# Editing a nanobody against tetraacyldisaccharide 4'-kinase

The target is tetraacyldisaccharide 4'-kinase from Gammaproteobacteria, and the sequence shown may be only one domain of it.

Target: MVGNLTAGGNGKTPVVVWLVEQLQQRGIRVGVVSRGYGGKAESYPLLLSADTTTAQAGDEPVLIYQRTDAPVAVSPVRSDAVKAILA

Starting nanobody (VHH): DVQLVESGGGLVQPGGSLRLSCAYSGSLYSNYFLDWYRQAPGKERELVAGILHLASASADSTNYADSVKGRFTISRDSAKNTVYLQMNSLKPEDTAVYYCNAAEWTDDYPEEYWGQGTQVTVSS

A model of the two together, with the target as the first chain:
Amino acid sequence: MVGNLTAGGNGKTPVVVWLVEQLQQRGIRVGVVSRGYGGKAESYPLLLSADTTTAQAGDEPVLIYQRTDAPVAVSPVRSDAVKAILA
Amino acid sequence: DVQLVESGGGLVQPGGSLRLSCAYSGSLYSNYFLDWYRQAPGKERELVAGILHLASASADSTNYADSVKGRFTISRDSAKNTVYLQMNSLKPEDTAVYYCNAAEWTDDYPEEYWGQGTQVTVSS
Repeated sequence: MVGNLTAGGNGKTPVVVWLVEQLQQRGIRVGVVSRGYGGKAESYPLLLSADTTTAQAGDEPVLIYQRTDAPVAVSPVRSDAVKAILA
Repeated sequence: DVQLVESGGGLVQPGGSLRLSCAYSGSLYSNYFLDWYRQAPGKERELVAGILHLASASADSTNYADSVKGRFTISRDSAKNTVYLQMNSLKPEDTAVYYCNAAEWTDDYPEEYWGQGTQVTVSS
């Protein structure tokens, strides 16, 4: 695990996907953290899985996960999402 | 705009060595990749070695394709805006056009820059 990227929901999803793909191509382990705007989970942090819905996590985190298969976590507190990725 | 110029290619015997240079002009943002790719005839271009520079990190990270690990070394001299690829123990399968590439991004958009390529031929 080398680093984490933050997604903020400002129409920057294509840049985040591109960057994750660049890092993966190089064998660099990368995770993505987000606040999960537009979603509402029962508890946080939420580490995404194949079953995670946009209602739970928001559109952007789900899209990044589906496109890249990178670890993605959402939390209103960013550091909690980072800890979830690192665990 | 960033411009990249490769040099140092040539003909070399198997087991030999070459050092490629890539001089880049212009300014890169705070975060970027500086990479060497290669493309053999009839094959797709492939990443050979890369440097990841992050302004928040104390040192650059390097990465290598499995096929070249232990034989090739990427490095740079930031004072000279130059990236190097030291290629040792060369094999015929290393024959390709080698390209220097820089990729940088802002919050909104990635930008990529490519050199013209330099031919490396490994042949008896």

The site is largely helical, made up of target P14, V15, W18, L19, Q22, L23 and R26, with L5 on a strand and I28 in a loop nearby. Numbering runs sequentially along each chain and follows no antibody scheme.

At the start, binder F33 in CDR1 lies across target W18, L19, Q22, L23 and R26. Binder D35 forms a salt bridge with R26, which framework L47 and N63 also touch. In CDR3, W105 covers target V15, W18 and L19, A103 and P110 meet W18, and D107 and D108 reach K12.

Every structure and every effect on binding described here is computed, not measured. Each step edits the best design so far, called the reference, and is compared with it. Edited residues are always the binder's.

## Step 1: W105→L

What happens when leucine replaces this CDR3 tryptophan?

Result: The edit is predicted to be strongly deleterious. W105 spreads its rings over target V15, W18 and L19, whereas the leucine variant cannot be placed reliably on the target. Leucine is also hydrophobic, so the likely missing ingredient is a broad, flat surface. The starting design remains the reference.

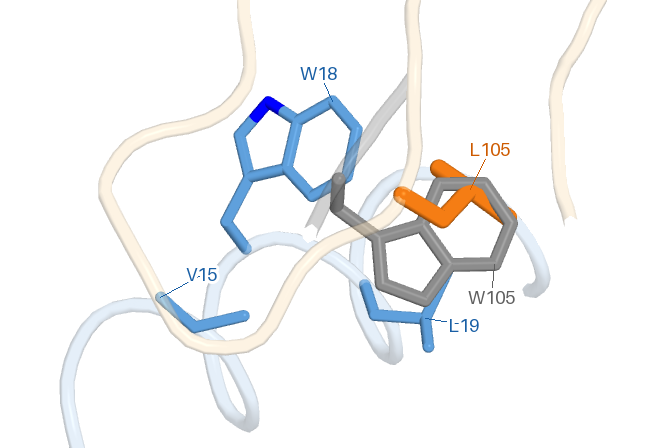
W105→L laid onto the earlier pose, with the old side chain gray, the new one orange and target V15, W18 and L19 blue. These views use one predicted model apiece and draw its polar contacts as dashes; the description keeps to bonds found in a majority of the models.

## Step 2: F33→D + Y109→A + E112→N

How does the binder respond to an acid in CDR1 and two smaller side chains in CDR3?

Result: Together they are predicted to be strongly deleterious, and no dependable binding arrangement emerges. In the reference, F33 spans the middle of the site, while Y109 only grazes target V15 and E112 grazes W18 and Q22. F33→D is the natural suspect, but this combination alone cannot assign blame.

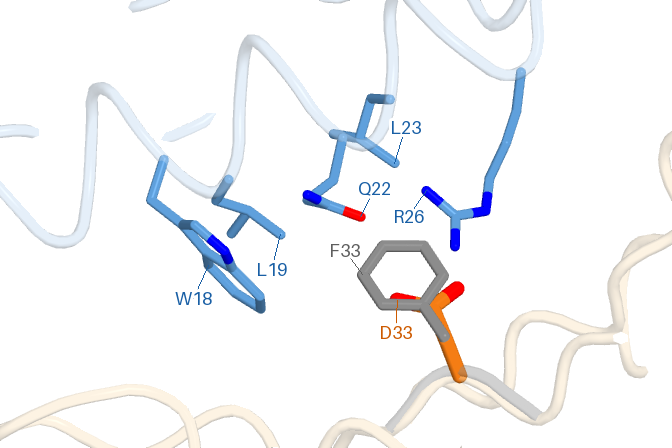
F33→D laid onto the earlier pose, with target W18, L19, Q22, L23 and R26.

## Step 3: F33→D

What does the aspartate do by itself?

Result: Alone, it too is predicted to be strongly deleterious, and the binder's position becomes uncertain. This edit is therefore enough to account for step 2. It removes a ring from beside target W18, L19 and L23 and offers those nonpolar residues a charge that prefers water. Nearby target R26 apparently cannot compensate.

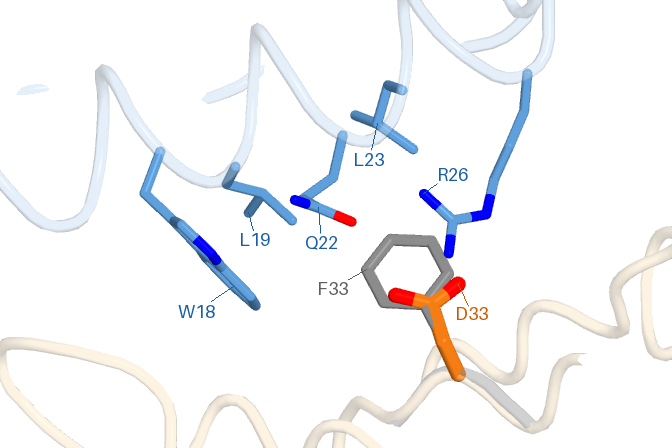
The single edit F33→D laid onto the earlier pose, beside target W18, L19, Q22, L23 and R26.

## Step 4: D35→S

What follows from exchanging a CDR1 acid for a small, uncharged polar residue?

Result: The exchange is predicted to be strongly deleterious. D35 pairs with target R26, and with serine no convincing complex forms. A hydroxyl can make hydrogen bonds but cannot balance arginine's charge, which suggests that the salt bridge helps fix the binder in place.

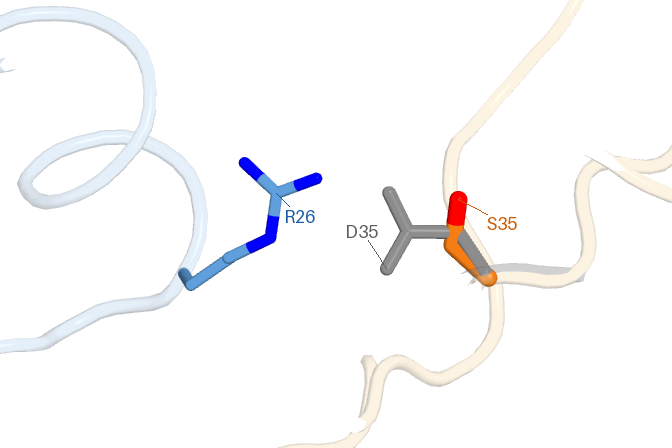
D35→S laid onto the earlier pose, with target R26.

## Step 5: F33→L + W105→L + Y109→F

What if three aromatic residues change but all the replacements are hydrophobic?

Result: This set is predicted to be strongly deleterious, with no trustworthy placement. The rings of F33 and W105, which both meet target W18 and L19, are gone, and the marginal Y109 loses its hydroxyl. Since W105→L does comparable damage alone, the step says little about the other two edits.

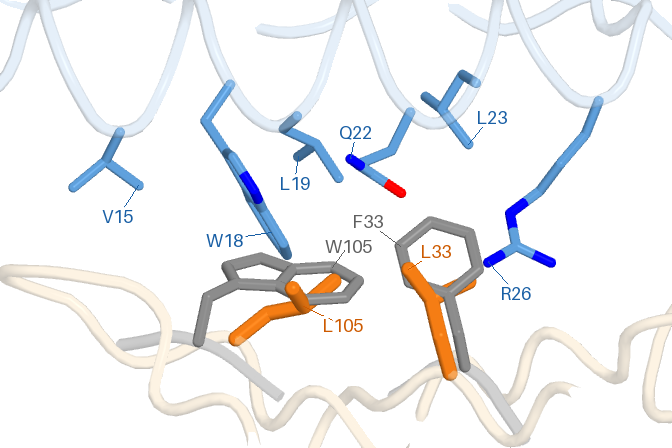
F33→L and W105→L, with target V15, W18, L19, Q22, L23 and R26.

## Step 6: F33→Y + L52→Y + A103→M

How do larger side chains fare, one in each CDR?

Result: The trio is predicted to be strongly deleterious, leaving the docking unresolved. In the reference, F33 and A103 already sit against target W18, and L52 brushes L23 and I28. Extra bulk may crowd this surface, though no edit is isolated. The starting design is still the reference.

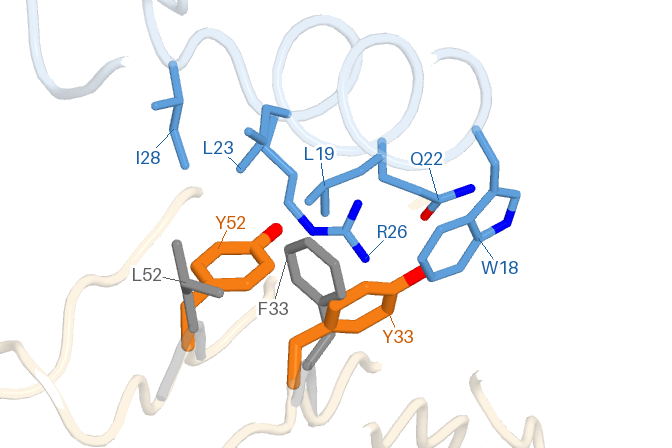
F33→Y and L52→Y laid onto the earlier pose, with target W18, L19, Q22, L23, R26 and I28.

## Step 7: A103→S

What does adding one hydroxyl to this CDR3 residue do?

Result: The edit is predicted to be beneficial, and the variant becomes the reference. Where A103 rests on target W18, S103 lightly touches W18, Q22 and R26, and the whole binder shifts. Binder L54 gains target L19, N63 moves from R26 to I28, W105 trades L19 for P14, and L47 leaves Q25.

A small polar group plausibly suits this border between a ring and two polar side chains. Because serine's own contacts are light, the gain may come mostly from the new seating.

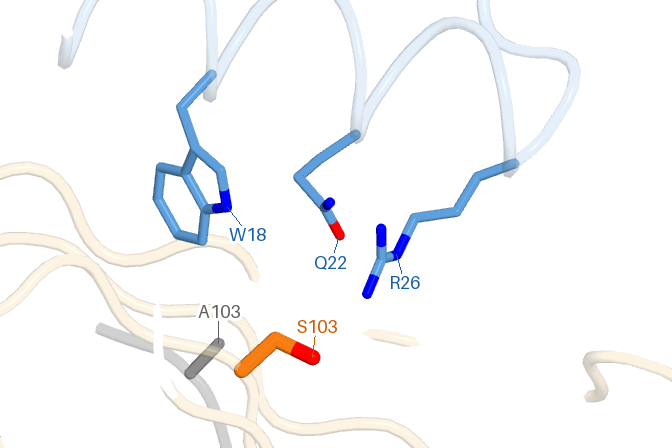
A103→S, with target W18, Q22 and R26.

## Step 8: Y32→F + S58→P + S103→A

What happens when alanine returns alongside edits in CDR1 and CDR2?

Result: The combination is predicted to be deleterious. Positions 32 and 58 have no lasting contact with the target before or after. A103 settles on target W18 again, and much of step 7 reverses: N63 returns to R26, W105 exchanges P14 for L19, and L54 lets go of L19. Binder D107 also gains target K12. The reversal points to the loss of serine, although the other edits could affect loop shape.

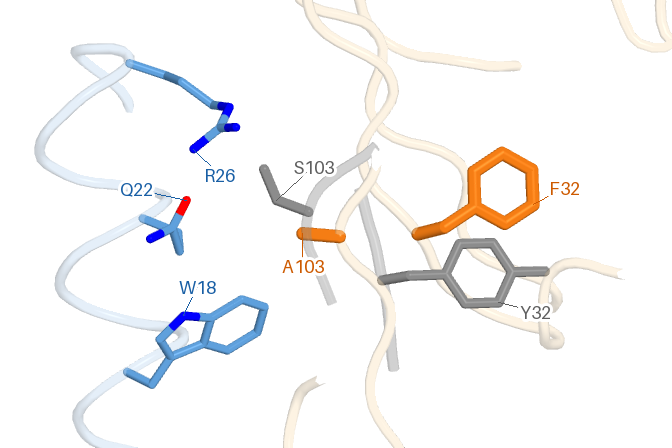
S103→A and Y32→F, with target W18, Q22 and R26.

## Step 9: L54→P

What is the effect of proline at this CDR2 position?

Result: Proline is predicted to be deleterious here. L54 leans on target L19, while P54 keeps no consistent contact. The cost probably reflects a lost leucine–leucine contact, perhaps together with proline's constraint on the backbone.

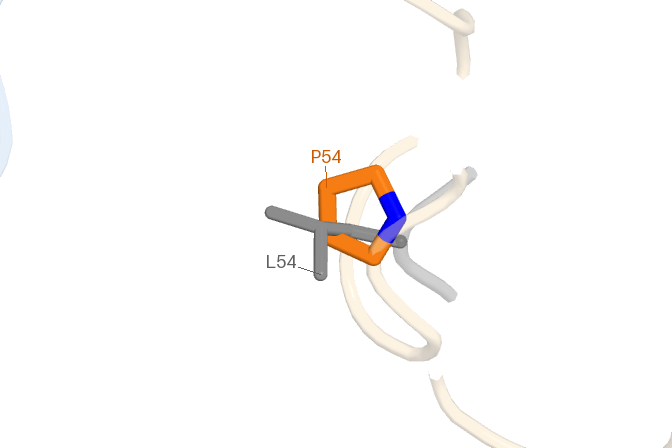
L54→P, with the old binder laid onto the new pose and no target residue close enough to be drawn.

## Step 10: N31→F

How does an aromatic ring compare with an amide in CDR1?

Result: The ring is predicted to be deleterious. N31 skims target V15 and W18, whereas F31 presses on V15, and binder N63 picks up target M1. These contacts do not explain the decline, a reminder that adding contacts need not improve a design.

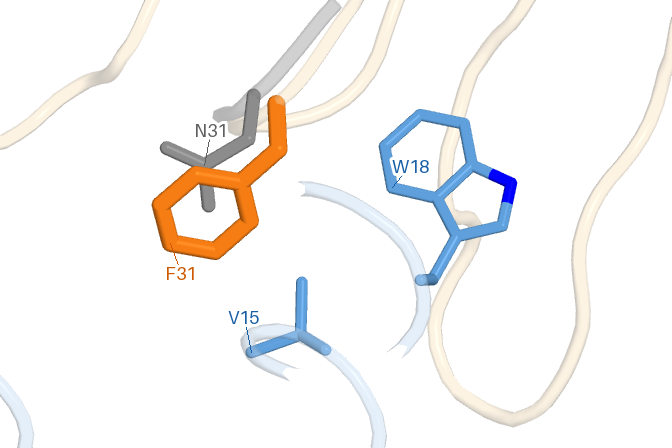
N31→F, with target V15 and W18.

## Step 11: Y29→F + S103→A + E104→D

What comes of shortening one side chain in CDR1 and two in CDR3?

Result: Taken together, the edits are predicted to be deleterious. Position 29 makes no stable contact either way, and position 104 stays at the fringe of target W18. With A103 back on W18, binder N63 and W105 revert to target R26 and L19, and L54 loses its contact. Seeing the shift of step 8 with different companion edits strengthens the inference that position 103 controls the seating.

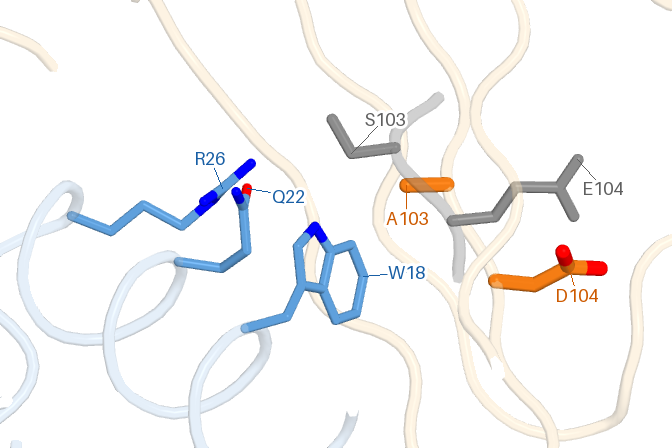
S103→A and E104→D, with target W18, Q22 and R26.

## Step 12: D35→E + L54→F + S103→T

What if three residues each become a larger chemical relative?

Result: These edits are predicted to be deleterious as a group. E35 keeps the salt bridge to target R26, F54 reaches L5 as well as L19, and T103 sits firmly against W18. As the binder shifts, however, F33 loses W18, N63 loses I28, and W105 swaps P14 for L19, while D107 gains K12. Threonine's methyl may act like alanine's, but the three effects cannot be separated.

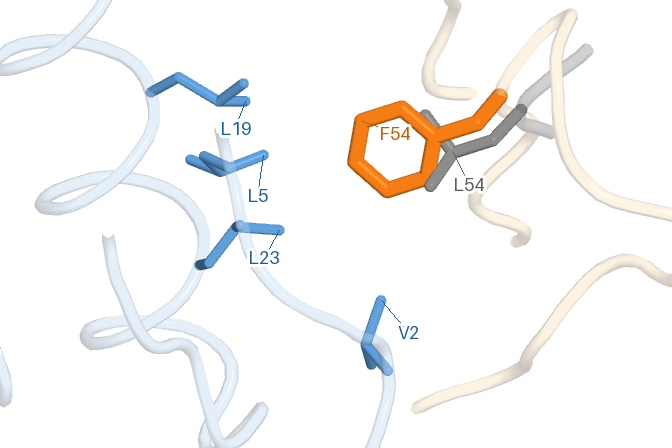
L54→F, with the old binder laid onto the new pose and target V2, L5, L19 and L23.

## Step 13: D35→G

What does glycine do at this CDR1 position?

Result: It is predicted to be strongly deleterious. The partner of target R26 disappears, and the complex has no well-defined arrangement. Serine and glycine both unsettle the binder while glutamate preserves the bridge, so negative charge appears to be the key property. The step 7 design remains the reference.

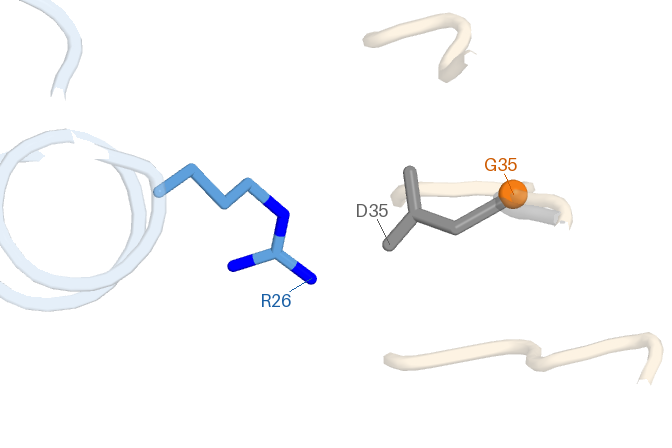
D35→G laid onto the earlier pose, with target R26.

## Step 14: E104→I + W105→F + Y109→G

How does CDR3 respond to losing a charge, shrinking one ring and dropping another?

Result: The combination is predicted to be beneficial and is carried forward as the reference. F105 retains the tryptophan's contacts with target P14, V15 and W18, so a single aromatic ring seems sufficient. I104, like E104, only brushes W18, and position 109 has no persistent contact in either design. The unchanged contacts do not explain the gain, and no single edit can take the credit.

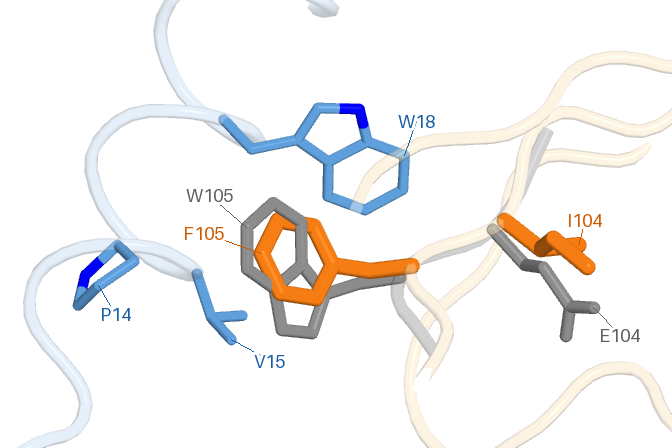
W105→F and E104→I, with target P14, V15 and W18.

## Step 15: S103→G

What happens with no side chain at position 103?

Result: Its removal is predicted to be strongly deleterious. S103 makes only light contact with target W18, Q22 and R26, yet the glycine variant finds no reliable position. Glycine may leave a gap or make CDR3 too flexible, so light contact does not mark a residue as dispensable.

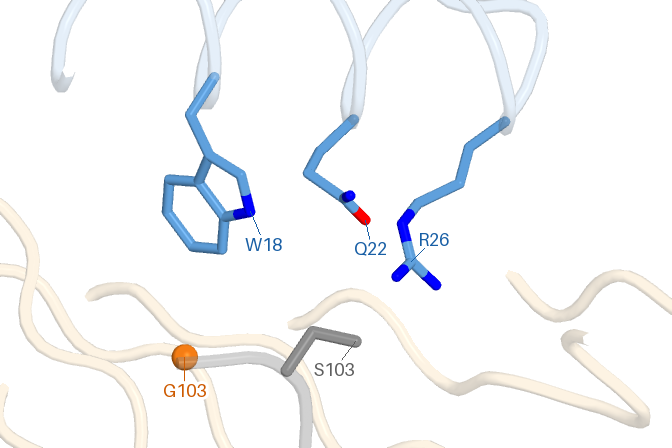
S103→G, with target W18, Q22 and R26.

## Step 16: N31→H + F105→L + P110→R

How do histidine in CDR1 and leucine and arginine in CDR3 work together?

Result: They are predicted to be strongly deleterious. H31 drifts out of contact, L105 meets target W18 and L19 but gives up P14 and V15, and R110 takes over proline's contact with W18. The binder shifts, L54 loses L19, and N63 returns from I28 to R26. The leucine result agrees with step 1, although the other edits may contribute.

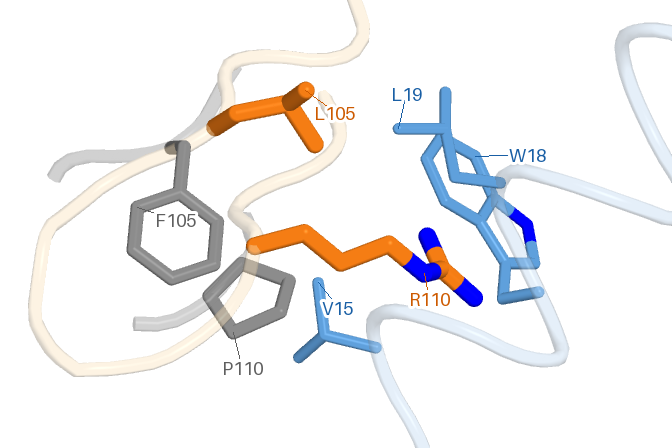
F105→L and P110→R, with the old binder laid onto the new pose and target V15, W18 and L19.

## The final design

The best design is that of step 14, carrying A103→S + E104→I + W105→F + Y109→G. It is predicted to be a large improvement on the start, with moderate confidence in the modelled interface.

Final nanobody: DVQLVESGGGLVQPGGSLRLSCAYSGSLYSNYFLDWYRQAPGKERELVAGILHLASASADSTNYADSVKGRFTISRDSAKNTVYLQMNSLKPEDTAVYYCNASIFTDDGPEEYWGQGTQVTVSS

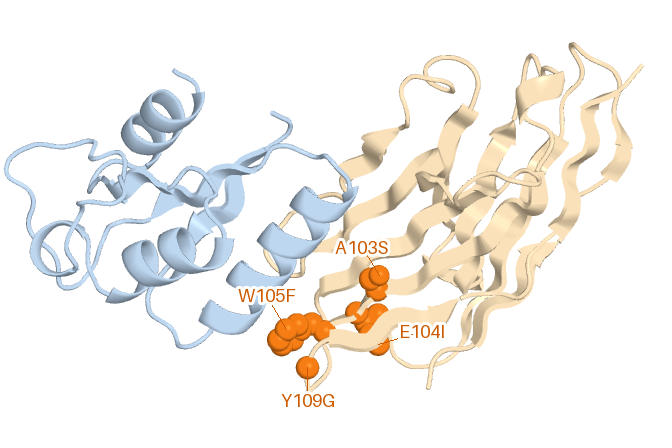
The whole final complex, with the target pale blue, the binder pale orange and side chains that differ from the start as orange spheres.

## What this target wants from a binder

The predictions favor two aromatic residues on the target's helical face: binder F33 across W18, L19, Q22, L23 and R26, and phenylalanine or tryptophan at binder 105 over P14, V15 and W18. They also favor an acid at binder 35 to pair with target R26, with aspartate the best supported choice.

At binder 103 they prefer serine, which seats the nanobody so that L54 meets target L19 and N63 meets I28. Binder L47 against target R26 and P110 against W18 complete the interface.

The predictions argue against aspartate at binder 33, leucine at 105, loss of the charge at 35, glycine at 103, proline at 54 and phenylalanine at 31. Larger side chains at 35, 52, 54 and 103 also fare poorly, though that evidence comes only from combined edits.